User: Which surface does this nanobody cover on its target, a HigB family toxin from a Truepera type II toxin-antitoxin system?

Target: MNVVAPRTLRAFWEKHPHAETPLRDWLKLMQGSSFTNFSKLREVFPSADYVAAQELSIFNIGGNKYRLVTFIRYTSQTVFIKRVMTHAEYTRWNAQRRP

Starting nanobody: QVQLQESGGGLVQPGGSLRLSCIASGRTSSIAVMGWFRQVPGKERTFVSGIMWDDDDIYYVNSVKGRFTISRDRAKNTVYLQMNSLKPEDTAVYYCAAISYSESYDYWGQGTQVTVSS

Reply: It covers a hydrophobic patch of strand residues, target Val4, Phe71 and Phe80, bordered by the target's positively charged Arg73, Lys82 and Arg83. All structures and shifts in binding here are predicted, not measured. Numbering runs sequentially along each chain, without an antibody scheme, and residues are the binder's unless marked as the target's.

User: What comes of isoleucine in place of Val33 and valine in place of Ser100?

Reply: Val33 rests on target Phe71 and Phe80, while Ser100 grazes target Arg73. The modelled interaction gets stronger, making this the incumbent, the design later steps build on. Both positions keep their partners, and Tyr101 gains target Glu55. Extra hydrophobic bulk may help, though neither change is isolated.

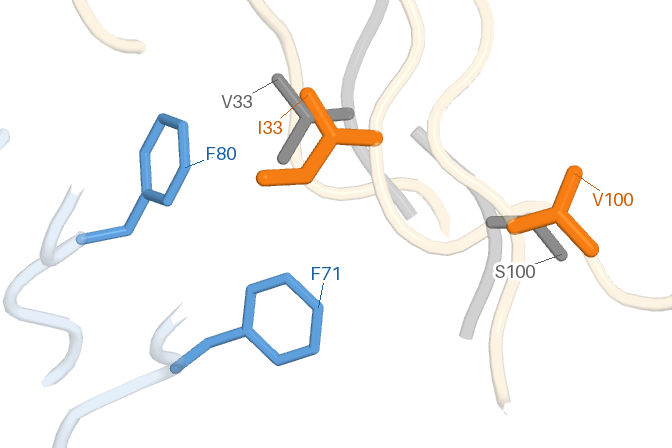
Isoleucine at 33 and valine at 100 with target Phe71 and Phe80, showing old side chains gray, new ones orange and target residues blue. In every panel, a dashed line is a polar contact in that particular model; only those that persist from model to model count as bonds in the text.

User: And glutamate in place of Met52, with valine in place of Tyr59?

Reply: Met52 touches target Phe71 and Lys82; Tyr59 touches target Val4 and Phe80 and hydrogen-bonds to target Ile81's backbone. The step is predicted to be strongly deleterious, so the incumbent stays. No reliable pose emerges, but burying a charge beside an aromatic ring is plausibly costly.

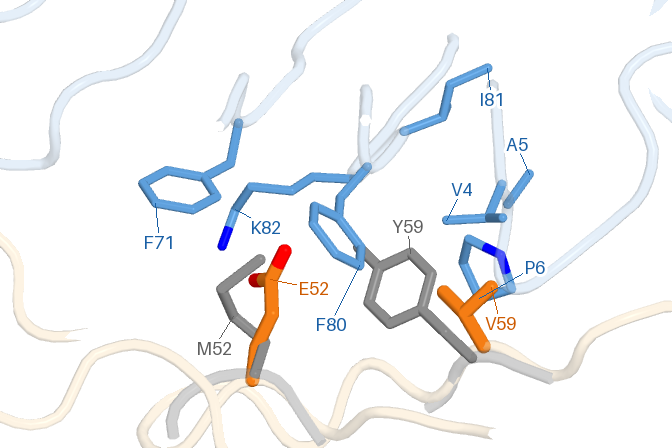
Glutamate at 52 and valine at 59, overlaid on the earlier pose, with target Phe71, Phe80 and Lys82.

User: What about phenylalanine in place of Met52 and leucine in place of Tyr59?

Reply: The same contacts, around target Phe71 and Phe80, are at stake. The modelled interaction gets much stronger, and both changes are kept. Phe52 retains methionine's partners, while Leu59 holds only target Phe80. Elsewhere, Asn62 meets target Arg7 and Ile99 meets target Phe80. Better nonpolar fit may outweigh the lost hydrogen bond.

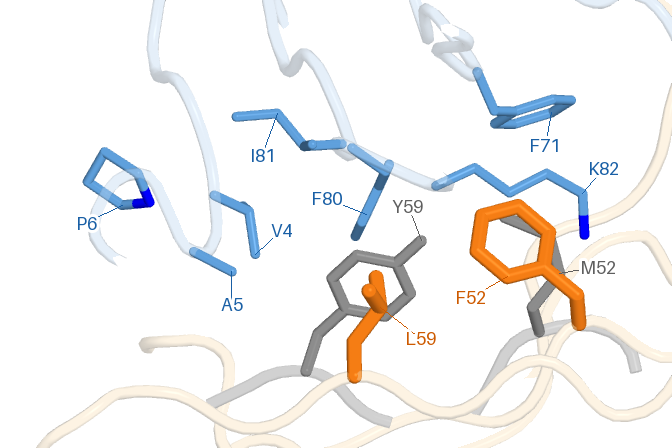
Phenylalanine at 52 and leucine at 59 with target Phe71, Phe80 and Lys82.

User: Asparagine in place of Asp54, and leucine in place of Ile99?

Reply: Asp54 skims target Gln54; Ile99 lies against target Phe71, Arg73 and Phe80. This is predicted to be neutral and is not kept. Asn54 remains peripheral and Leu99 retains only target Phe80, suggesting some latitude here.

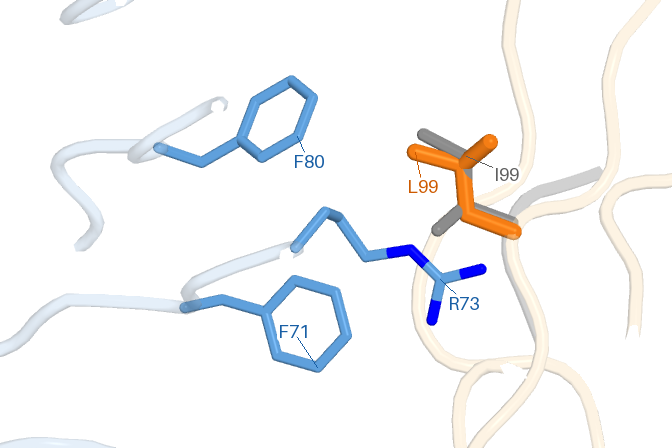
Leucine at 99 with target Phe71, Arg73 and Phe80.

User: How about tyrosine in place of Phe52 and asparagine in place of Asp57?

Reply: Phe52 sits against target Phe71 and Lys82, and Asp57 forms salt bridges with target Lys82 and Arg83. The modelled interaction gets far weaker, with no trustworthy pose. Lost charge pairing or a buried hydroxyl could be responsible.

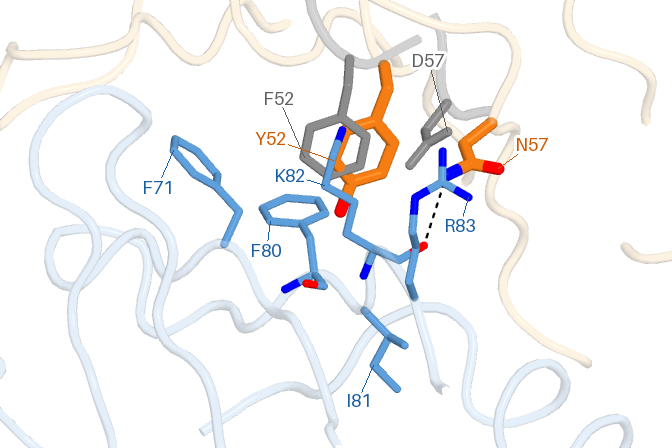
Tyrosine at 52 and asparagine at 57 with target Phe71, Lys82 and Arg83.

User: Valine in place of Leu59, with arginine in place of Ser102?

Reply: Leu59 contacts target Phe80, and Ser102's backbone hydrogen-bonds to target Glu55. The pair is predicted to be deleterious. Arg102 keeps that bond and adds one to target Ala52's backbone, but the shorter Val59 loses target Phe80 and Glu103 leaves target Tyr74. Those losses probably dominate.

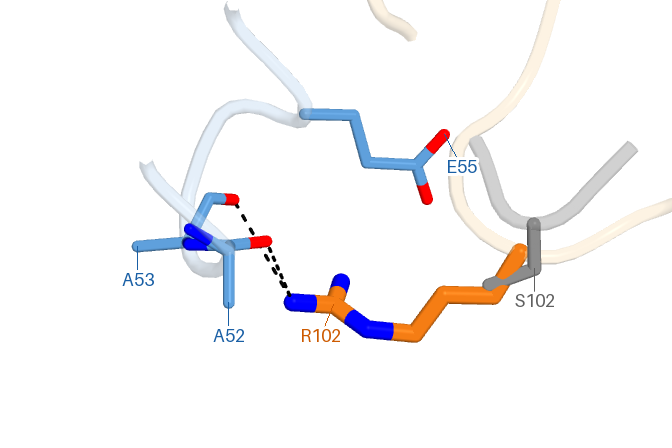
Arginine at 102 with target Ala52 and Glu55.

User: What follows from asparagine in place of Ser104 and serine in place of Asp106?

Reply: Ser104 brushes target Arg73, with which Asp106 forms a salt bridge. A much weaker modelled interaction results. Asn104 reaches target Thr75, but the bridge disappears, as do Glu103's bonds to the target backbone, likely loosening this loop, CDR3.

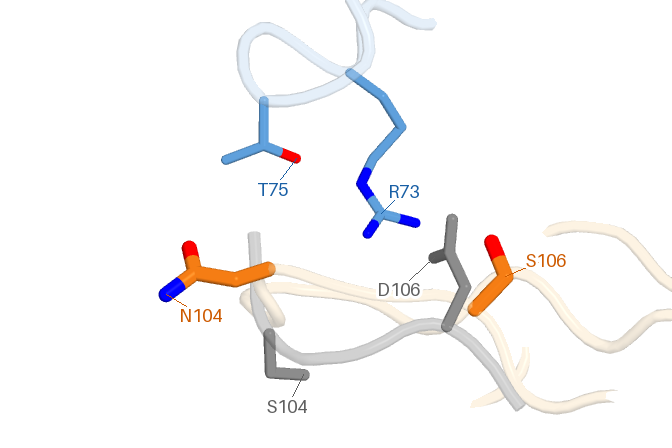
Asparagine at 104 and serine at 106 with target Arg73 and Thr75.

User: Leucine in place of Ile33, and threonine in place of Ser102?

Reply: Ile33 spans target Phe71 and Phe80; Ser102 bonds to target Glu55. The modelled interaction weakens. Leu33 and Tyr101 both lose target Phe71, and Thr102 loses the hydrogen bond, so side-chain branching may matter at either position.

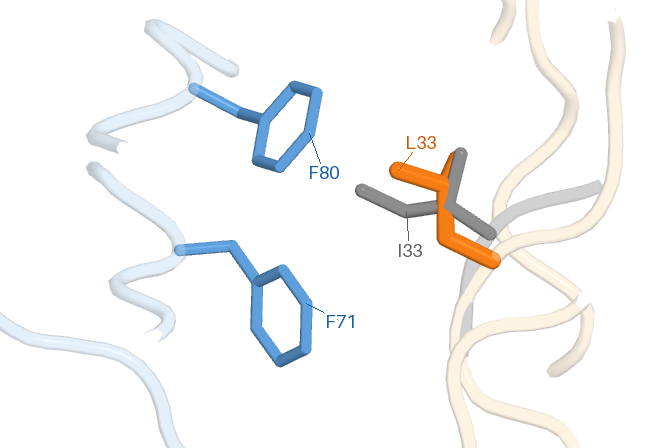
Leucine at 33 with target Phe71 and Phe80.

User: And asparagine in place of Leu59, with histidine in place of Tyr101?

Reply: Leu59 covers target Phe80, while Tyr101 lies along target Gln54, Glu55 and Phe71. This step is predicted to be deleterious. Asn59 hydrogen-bonds to target Ile81's backbone and His101 to target Glu55, but these gains apparently cannot repay position 59 leaving target Phe80 and Glu103 leaving target Tyr74.

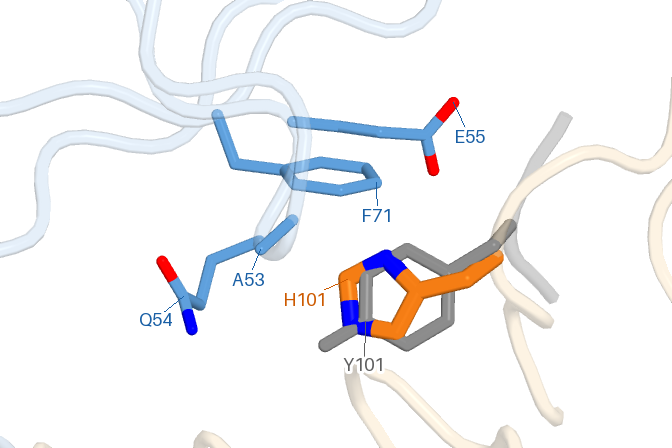
Histidine at 101 with target Gln54, Glu55 and Phe71.

User: Aspartate in place of Glu103, and glutamate in place of Asp106?

Reply: Glu103 touches target Arg73 and hydrogen-bonds to target Tyr74 and Thr75; Asp106 pairs with that arginine. The modelled interaction gets weaker. Asp103 makes only a backbone bond to target Arg73, and Glu106 trades the salt bridge for a bond to target Ser76. With charge unchanged, length seems to matter.

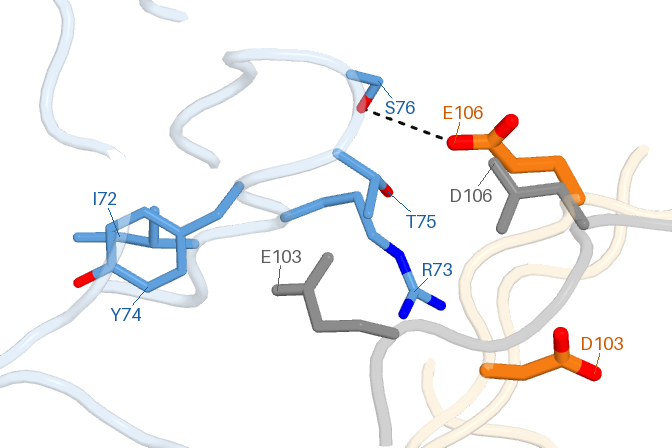
Aspartate at 103 and glutamate at 106 with target Arg73 through Ser76.

User: What about leucine in place of Phe52 and arginine in place of Ser102?

Reply: Phe52 meets target Phe71 and Lys82, and Ser102 meets target Glu55. The combination is predicted to be highly deleterious. Without a dependable pose, losing the ring is only a suspected cause, especially as Arg102 also features in an earlier setback.

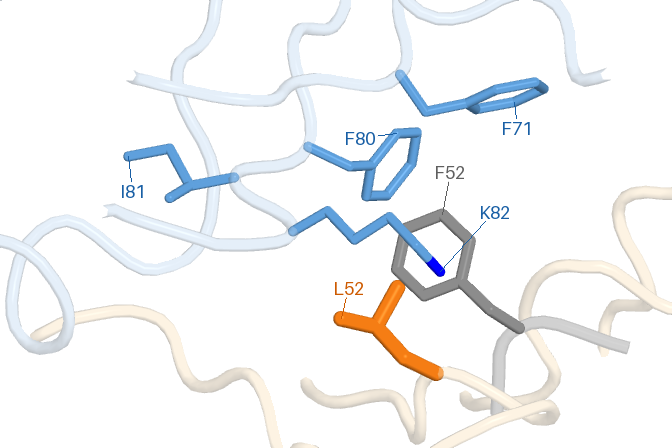
Leucine at 52 with target Phe71 and Lys82.

User: Tyrosine in place of Phe52, with arginine in place of Asp57?

Reply: Both old residues touch target Lys82, with Phe52 also on target Phe71 and Asp57 bridging to target Arg83. The modelled interaction weakens sharply, leaving no credible pose. Charge repulsion is plausible, but tyrosine appears in both steps that remove Asp57 and could itself be responsible.

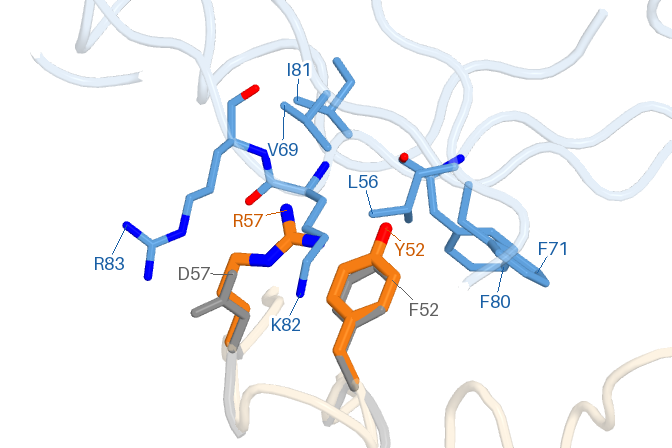
Tyrosine at 52 and arginine at 57, overlaid on the earlier pose, with target Phe71, Lys82 and Arg83.

User: How do isoleucine in place of Met34 and proline in place of Tyr105 fare?

Reply: Met34 has no lasting target contact, and Tyr105 only grazes target Arg73. The step is predicted to be beneficial and gives a new incumbent. Neither replacement gains a partner, so contacts do not explain it; proline might stiffen CDR3.

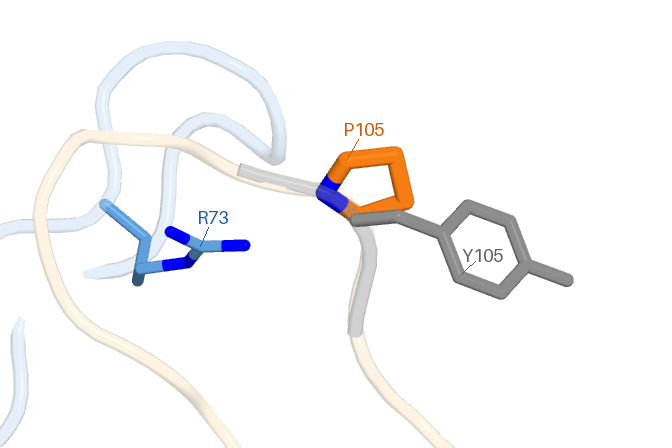
Proline at 105 with target Arg73.

User: Tryptophan in place of Phe52, and tyrosine in place of Asp106?

Reply: Phe52 lies on target Phe71 and Lys82; Asp106 pairs with target Arg73. The modelled interaction is about unchanged, so the incumbent stands. Trp52 adds target Phe80, and Tyr106 settles against target Arg73 and Ser76, perhaps offsetting the lost salt bridge.

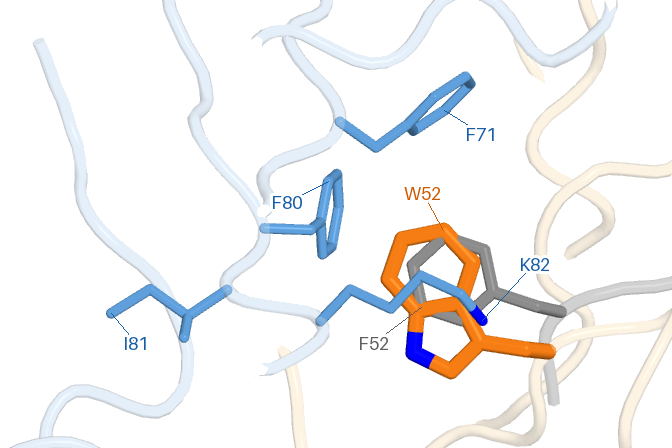
Tryptophan at 52 with target Phe71, Phe80 and Lys82.

User: And tryptophan in place of Phe52, with tyrosine in place of Asp55?

Reply: Asp55 forms a salt bridge with target Lys82, which Phe52 also touches. This is predicted to be severely deleterious. Trp52 again adds target Phe80, but Leu59 loses it and Tyr55 finds no stable partner. Since tryptophan is tolerated in the previous step, removing Asp55 is the likelier cause.

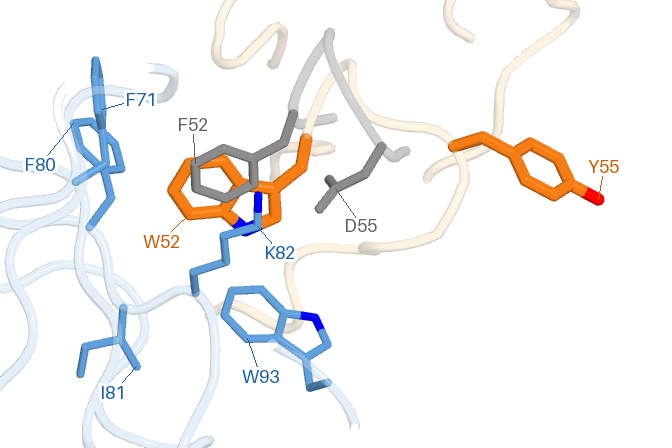
Tryptophan at 52 and tyrosine at 55 with target Phe71, Phe80 and Lys82.

User: Glutamate in place of Ser104, and tryptophan in place of Asp106?

Reply: Both old residues engage target Arg73, Ser104 through its backbone and Asp106 through its charge. The pair is predicted to be neutral and is not adopted. Glu104 loses steady contact, while Trp106 spreads over target Arg73, Ser76, Thr78 and Phe80, again suggesting that aromatic packing can replace the bridge.

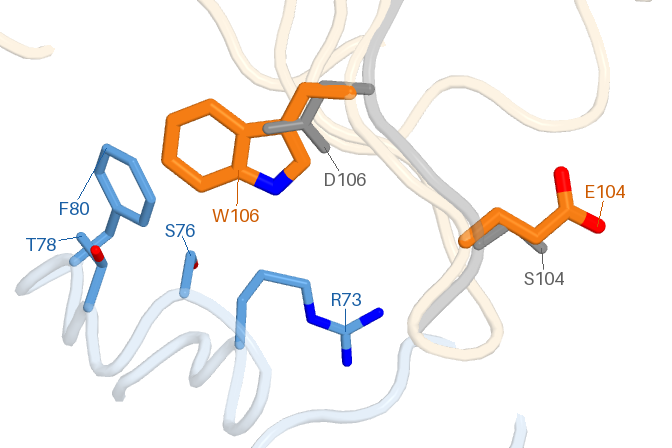
Glutamate at 104 and tryptophan at 106 with target Arg73, Ser76, Thr78 and Phe80.

User: Which design is best overall?

Reply: The incumbent carrying Ile33, Ile34, Phe52, Leu59, Val100 and Pro105. Its interface is confidently modelled, and its predicted interaction is far stronger than the starting design's.

Its sequence: QVQLQESGGGLVQPGGSLRLSCIASGRTSSIAIIGWFRQVPGKERTFVSGIFWDDDDILYVNSVKGRFTISRDRAKNTVYLQMNSLKPEDTAVYYCAAIVYSESPDYWGQGTQVTVSS

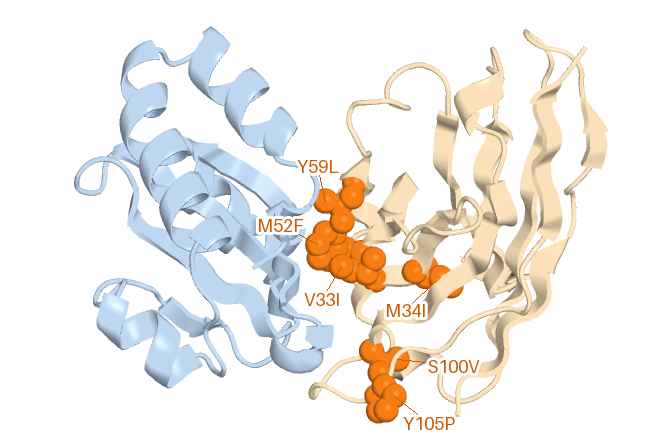
The whole final complex, with the target pale blue, the binder pale orange and changed side chains as orange spheres.

User: What does this target want from a binder?

Reply: The predictions favor nonpolar cover over target Phe71 and Phe80, supplied by Ile33, Phe52, Leu59, Ile99 and Tyr101. Around that core they favor acids: Asp55 and Asp57 at the target's Lys82–Arg83 edge, Glu103 reaching along target Arg73 to Thr75, and Asp106 facing target Arg73, where a large aromatic also seems acceptable.

Because the changes come in pairs, single-position lessons remain inferences. The predictions argue against glutamate, leucine or tyrosine at 52, leucine at 33, small or polar residues at 59, enlarging Ser102, shortening Glu103, serine or glutamate at 106, and removing the acids at 55 or 57.